Changing a Minibinder Against a MerR Family Regulator

The surface that the starting binder covers on this MerR family transcriptional regulator from Pseudomonadota is a patch of helices and neighboring loops, with nonpolar side chains bordered by polar and charged ones. The binder has 65 residues and two helices. All structures and binding effects here are computed, and none has been tested experimentally.

Target sequence: MNDRTELTLEQLAAAADVPLRTARFYIQKGLLPRPHGSTRSAWYDAGHLETLLRIRKWSEAGLSLARIAELLTSGDAMTPPRCVPGAIEVRTHVYLAAGLELVITPDQARLSPEQLRALIRAVLEAHASLSANAPAAPTTEE

Starting binder sequence: SDEEYERLLRRYYREYMREIYRAFLRALEEAPPEQYPNIRRFFFELFRRREEEFERFIRERLRRQ

Co-folded model of the target and the binder:
Amino acid sequence: MNDRTELTLEQLAAAADVPLRTARFYIQKGLLPRPHGSTRSAWYDAGHLETLLRIRKWSEAGLSLARIAELLTSGDAMTPPRCVPGAIEVRTHVYLAAGLELVITPDQARLSPEQLRALIRAVLEAHASLSANAPAAPTTEE
Amino acid sequence: SDEEYERLLRRYYREYMREIYRAFLRALEEAPPEQYPNIRRFFFELFRRREEEFERFIRERLRRQ
Repeated sequence: MNDRTELTLEQLAAAADVPLRTARFYIQKGLLPRPHGSTRSAWYDAGHLETLLRIRKWSEAGLSLARIAELLTSGDAMTPPRCVPGAIEVRTHVYLAAGLELVITPDQARLSPEQLRALIRAVLEAHASLSANAPAAPTTEE
Repeated sequence: SDEEYERLLRRYYREYMREIYRAFLRALEEAPPEQYPNIRRFFFELFRRREEEFERFIRERLRRQ
């Protein structure tokens, strides 16, 4: 009965160095696809393993679960980034002010040009508001 | 250059495959020996498939002169 070419959840979690409870949590939250097979004989494929490894890597890099879910499930990100190296990643650097820069990965952000401009404007307005309050009571309390 | 680009791509591929190889070793470490044939089959198929995909990707991305 152990001749399957697929993994159990315990094997998947061990391979990814993720606690079994955490792997179950990711399935429950929809970050991992549902397993194949019946409820009594669930099994996981290479896609599940690679997705779990990706979730772990992004989590270790500090991305929130909400952001990770967006990367895994939304829009033209419905297809996860290819596992093959060589996918070109374009980063757009938007200068906002001295020492303040917005970095956008356009293929993951899924912002229209109008949405991007609105985001930039909102950040510039917030920055101006914070800077205007600096002379009497700067945002860095003493 | 195409040669430097290919060298970079192969380095990223090796790094990616090393992470999967570590997953393979961990799966073996945590499993009873009766599971080893299945775990080996799973990972060796994954290694083979990804290598074929990478070599195809390289050929398609690096136009020959």

Each trial changes the current lead, initially the starting binder, and is compared with it. Changed positions always belong to the binder.

Problem: After Y to M at position 16 and F to V at position 42, how well does the binder bind?

Solution: Probably far less well, so the lead stays. In the lead, Y16 on the first helix hydrogen-bonds to target E50, while F42 on the second nestles among target T5, E6, L7, D45, A46 and L49. Methionine is a poor substitute for a hydroxyl, and valine is much smaller than phenylalanine. Either could explain why the variant has no reliable modeled placement.

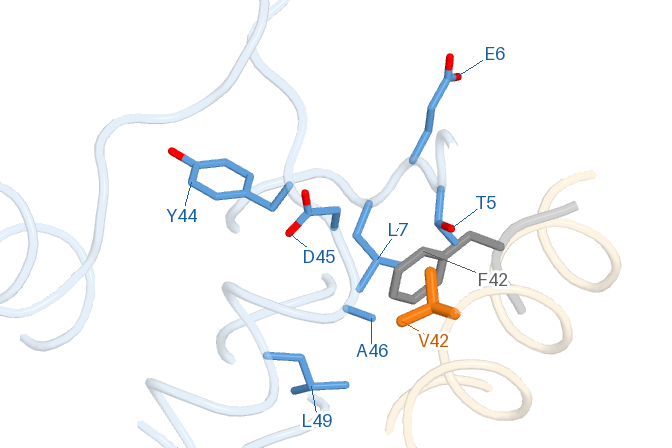
F to V at position 42 near target L7, A46 and L49, with the old side chain gray, the new one orange and target residues blue. Here and below, any dashes link polar atoms that lie close in one sampled model; the description keeps to bonds found in a majority of the models.

Problem: Do R to G at position 26 and F to L at position 43 improve binding?

Solution: No, a large regression is predicted, and both are dropped. Binder R26 lies against target A15 and D17, and binder F43 against target L49. Glycine removes a side chain and tends to loosen helices, while leucine offers less nonpolar surface. The variant's position is too uncertain to show new contacts.

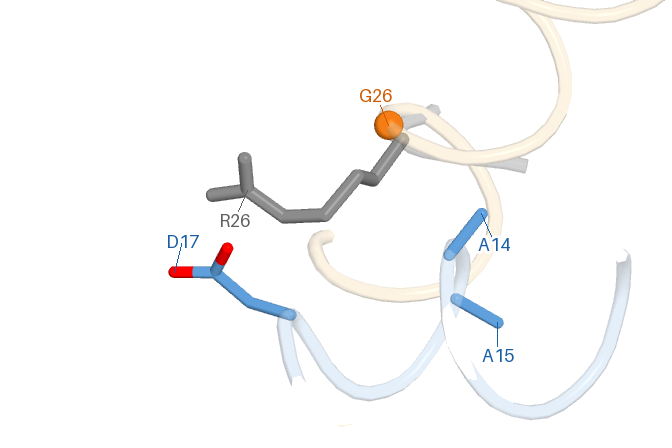
R to G at position 26, overlaid on the earlier pose near target A14, A15 and D17.

Problem: Are Y to M at position 12 and Y to H at position 16 tolerated without loss of affinity?

Solution: Yes, predicted affinity is about unchanged, and the lead stays. The binder shifts, but H16 keeps the hydrogen bond to target E50, suggesting that another ring with a donor can serve here. Neither residue at position 12 touches the target consistently.

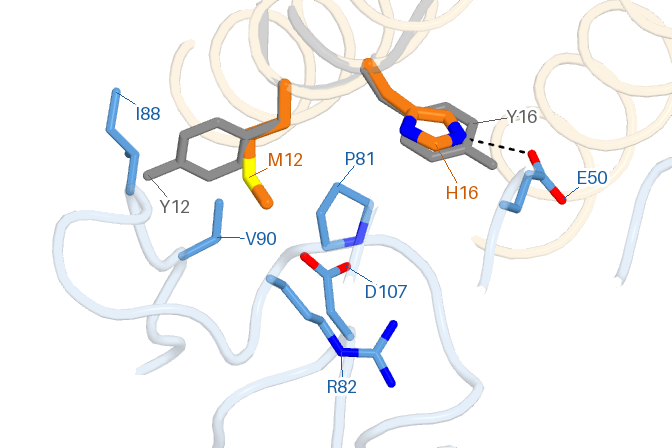
Y to H at position 16 and Y to M at position 12, with the old binder overlaid on the new pose near target E50, P81 and I88.

Problem: Do E to R at position 19, E to Q at position 30 and F to I at position 42 bring stronger binding?

Solution: No, predicted binding weakens greatly, with no dependable arrangement of the complex, and the lead holds. Binder E19 forms a salt bridge with target K57, which arginine would probably repel. Binder E30 rests against target A14, and isoleucine lacks the broad ring of binder F42. Their separate effects are unknown.

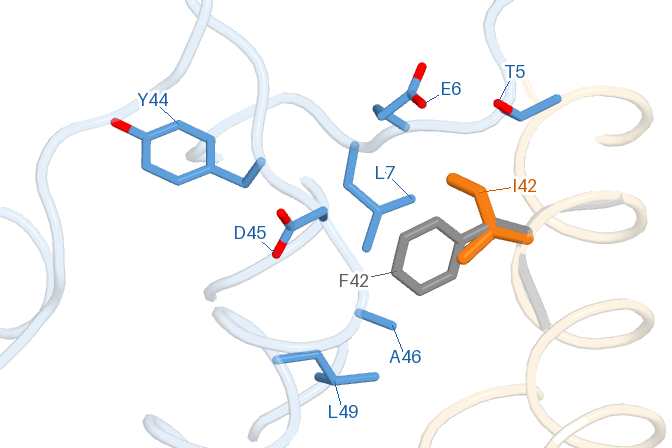
F to I at position 42, overlaid on the earlier pose near target L7, A46 and L49.

Problem: If we make I to R at position 20, A to N at position 27 and F to Y at position 54, do we lose affinity?

Solution: Yes, predicted affinity falls sharply, and all are discarded. Binder I20 grazes target E50 and L53, binder A27 sits against target A15, and binder F54 meets target V84. Each replacement adds bulk and polarity beside a nonpolar side chain, which may be why no convincing complex emerges.

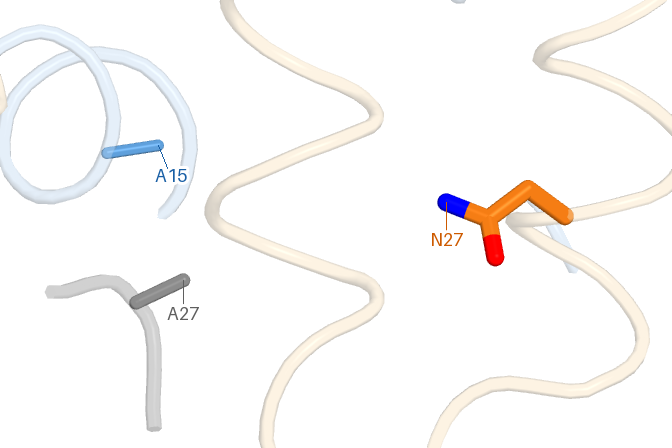
A to N at position 27, overlaid on the earlier pose near target A15.

Problem: After Y to W at position 12 and I to S at position 39, how does binding fare?

Solution: Probably much worse, so neither is kept. Binder Y12 has no regular partner on the target, and binder I39 only brushes target Q11. The variant cannot be placed with confidence, and such sparse contacts do not explain why.

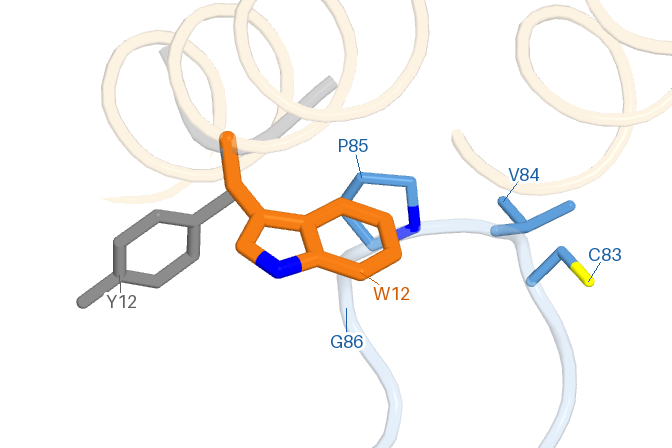
Y to W at position 12, overlaid on the earlier pose near target C83, V84, P85 and G86.

Problem: Is the variant with Y to R at position 13 and Q to L at position 35 an improvement?

Solution: No, it is a large predicted regression, and the lead remains. Binder Y13 makes no lasting target contact, while binder Q35 hydrogen-bonds to target Q11. Leucine cannot make that bond, a possible reason for the poorly defined complex, though the arginine may also contribute.

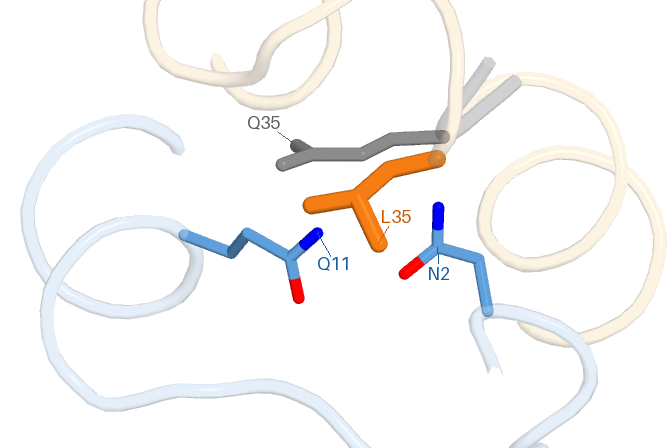
Q to L at position 35, overlaid on the earlier pose near target N2 and Q11.

Problem: Are Y to R at position 16, R to W at position 26 and F to K at position 42 tolerated?

Solution: No, much predicted affinity is lost, along with any clear binding position, so they are dropped. Arginine could in principle replace the bond from binder Y16 to target E50. However, tryptophan puts a bulky ring beside target A15 and D17, and lysine brings charge to the partly nonpolar site around target L7 and L49. Any of these could be costly.

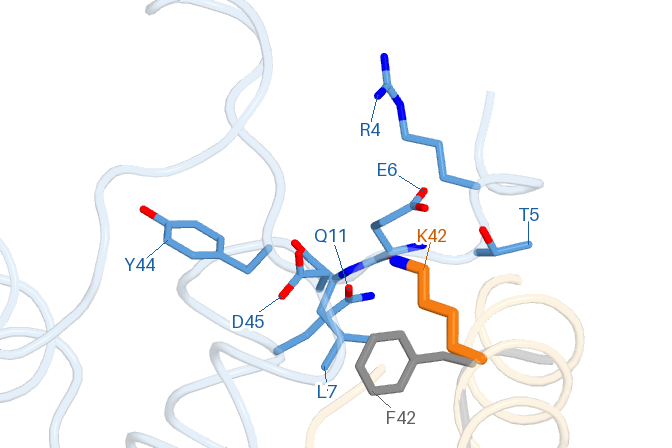
F to K at position 42, overlaid on the earlier pose near target T5, E6, L7 and D45.

Problem: Do I to N at position 20, E to S at position 34 and F to V at position 43 strengthen binding?

Solution: No, binding is expected to weaken greatly, and the lead stays. Binder E34 has no consistent target contact, but I20 and F43 offer nonpolar surface to target L53 and L49, respectively. Asparagine and valine reduce that surface, perhaps explaining why the variant finds no trustworthy fit.

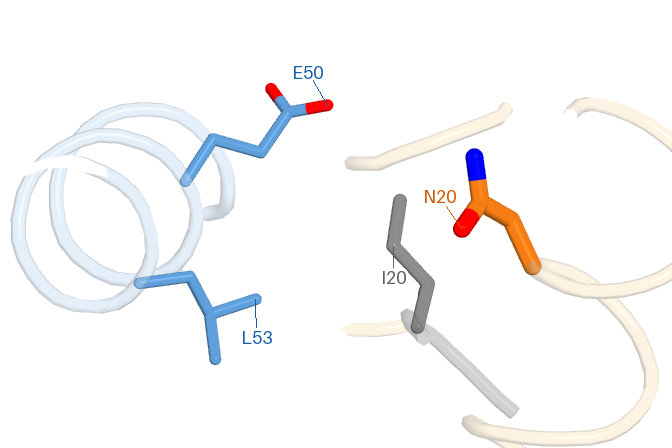
I to N at position 20, overlaid on the earlier pose near target E50 and L53.

Problem: If we make L to F at position 9 and E to A at position 34, do we lose affinity?

Solution: No, predicted affinity is kept at about the same level, so the lead is not replaced. Neither original residue steadily touches the target. The binder moves and its F9 reaches target A98, without evident benefit, while its A34 still has no partner.

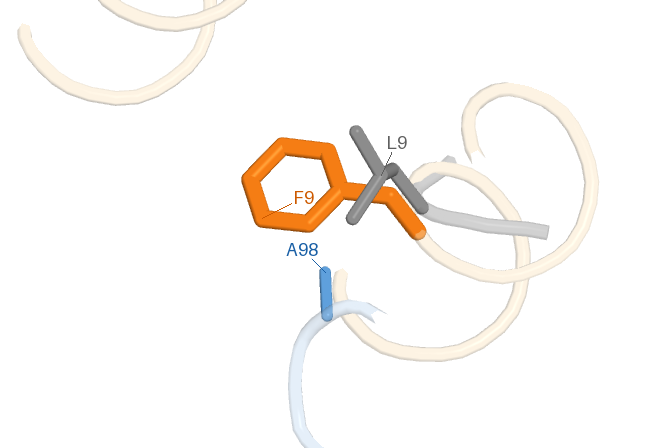
L to F at position 9, with the old binder overlaid on the new pose near target A98.

Problem: After Q to T at position 35 and L to N at position 46, how well does the binder bind?

Solution: Probably far less well, and both are set aside. Threonine may be too short for the bond binder Q35 makes to target Q11, and asparagine is a polar replacement for the leucine covering target A46. The variant's placement is too doubtful to check either idea.

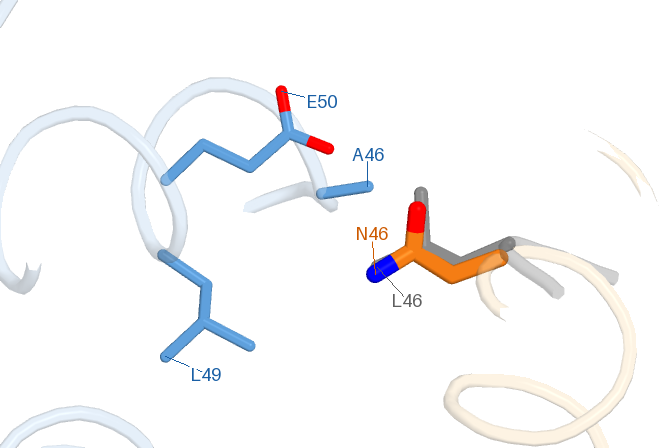
L to N at position 46 near target A46, L49 and E50.

Problem: Do E to W at position 19 and L to F at position 46 improve binding?

Solution: No, the prediction is a large regression with no settled complex, and the lead holds. Tryptophan cannot make the salt bridge to target K57. Phenylalanine keeps position 46 nonpolar but may fit target A46 less well than leucine.

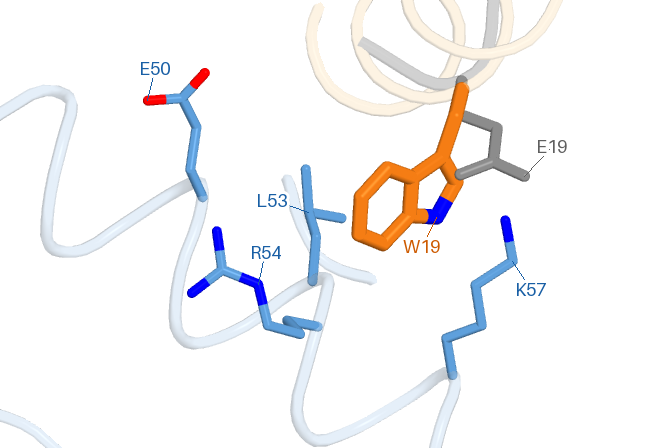
E to W at position 19, overlaid on the earlier pose near target E50, L53, R54 and K57.

Problem: Are D to V at position 2 and E to R at position 52 tolerated without loss of affinity?

Solution: Yes, and predicted affinity even improves, making this the current lead. Neither position touches the target consistently, before or after. The binder shifts, however, and its Y12 now hydrogen-bonds to the backbone of target A77 and lies along target T79 and P80. The effect appears indirect, perhaps through the binder's altered charge, and neither change can be credited alone.

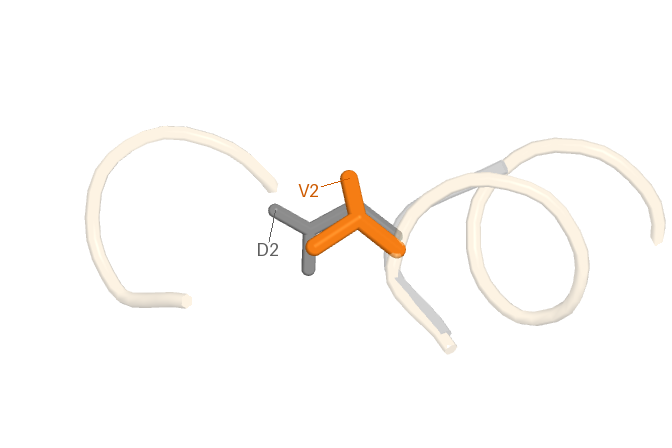
D to V at position 2, with the old binder overlaid on the new pose and no target residue close enough to draw.

Problem: Do N to L at position 38, L to Y at position 46 and R to F at position 50 bring stronger binding?

Solution: No, predicted binding weakens greatly, and the lead stays. Binder N38 hydrogen-bonds to the backbone of target E6, while binder R50 forms a salt bridge with target E50 and touches target M78. The replacements cannot make those polar links, and tyrosine may crowd target A46. No credible arrangement emerges.

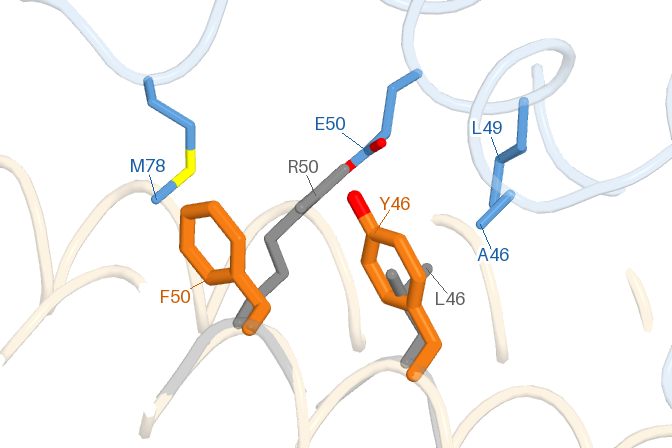
L to Y at position 46 and R to F at position 50, overlaid on the earlier pose near target A46, L49, E50 and M78.

Problem: If we make Y to F at position 16, R to Y at position 40 and R to E at position 52, do we lose affinity?

Solution: Yes, predicted affinity falls, so all are dropped. Binder Y16 bonds to target E50 and touches target A77, whereas F16 rests against target E50 and R54 without that bond. Binder Y12 also loses its bond to target A77, and new contacts from binder L8, L9 and Y12 to target P80, T79 and M78 apparently do not compensate. Positions 40 and 52 still lack steady contacts. The missing hydroxyl is a plausible cause, but so is undoing the earlier change at position 52.

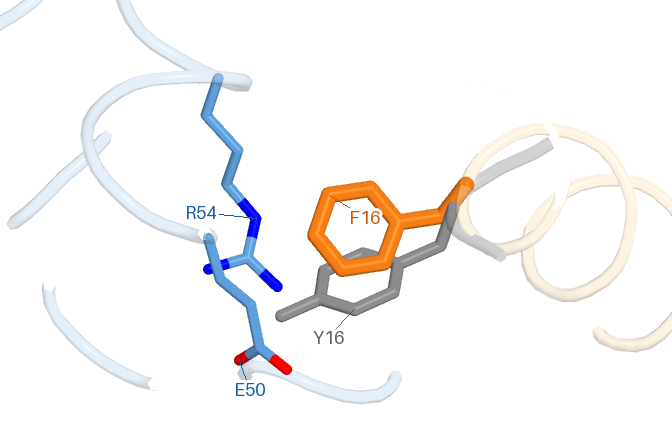
Y to F at position 16, with the old binder overlaid on the new pose near target E50 and R54.

Problem: After L to A at position 8, E to A at position 30 and E to D at position 53, how well does the binder bind?

Solution: Probably better than before, and this becomes the current lead. Binder position 8 trades a glancing contact with target R110 for others with target V84 and P85, and position 30 now only skims target A14. Binder D53 meets target M78 more fully than E53 did, and binder Y16 gains contact with it too. Shorter side chains may let the binder settle around this methionine, though no single change is isolated.

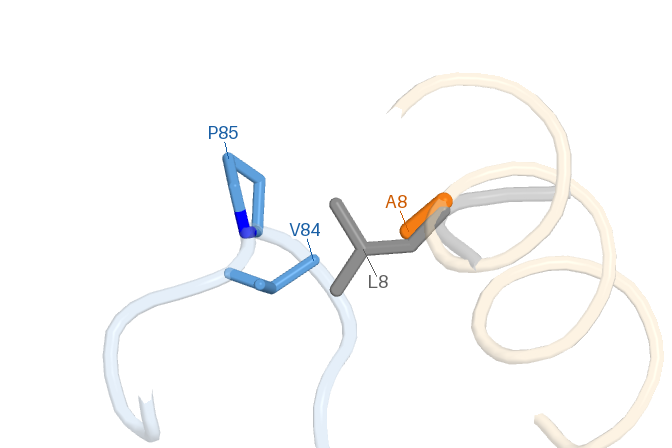
L to A at position 8, with the old binder overlaid on the new pose near target V84 and P85.

Problem: Do L to F at position 9 and P to A at position 37 represent an improvement?

Solution: No, a regression is predicted, and the lead stays. Binder L9 lightly touches target P80, but neither F9 nor either residue at position 37 has a steady partner. Binder Y13 loses its bond to the target M78 backbone and its contact with target P80, and binder F57 leaves target M78. Since F9 appeared in a neutral variant earlier, the cost may reflect this lead's different fit or the loss of proline.

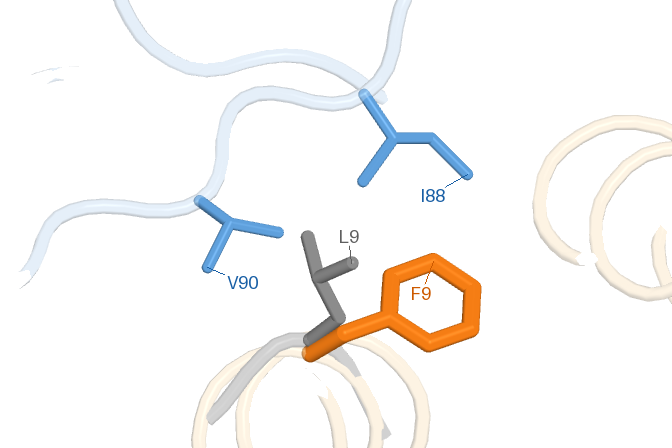
L to F at position 9, with the old binder overlaid on the new pose near target I88 and V90.

The best design overall carries D to V at position 2, L to A at position 8, E to A at position 30, E to R at position 52 and E to D at position 53. It is predicted to bind far better than the start, with a confidently modeled interface.

Final binder sequence: SVEEYERALRRYYREYMREIYRAFLRALEAAPPEQYPNIRRFFFELFRRRERDFERFIRERLRRQ

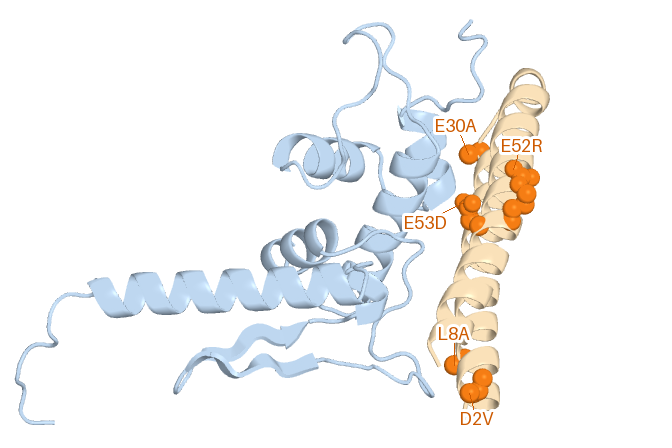
The final complex, with the target pale blue, the binder pale orange and side chains that differ from the start as orange spheres.

On the target's helical patch, the predictions favor keeping binder F42 and F43 against target L49 and its surroundings, L46 against target A46, and small A23 and A27 against target A15. Around these, binder Q35, N38 and R50 supply polar partners for target Q11, the E6 backbone and E50. Binder position 16 seems to suit a ring that can hydrogen-bond to target E50, such as tyrosine or histidine.

Along the target loop from A77 to P81, the predictions favor tyrosines at binder positions 12 and 13, which bond to its backbone and cover its nonpolar side chains. Binder Y16, R50, D53, F54 and F57 gather around target M78.

The predictions disfavor variants that shrink the phenylalanines at positions 42 and 43, replace L46, add polarity at positions 20 and 27, or remove polar partners, including binder E19, which pairs with target K57 at the start. These lessons all come from combined changes, so the role of each position remains an inference.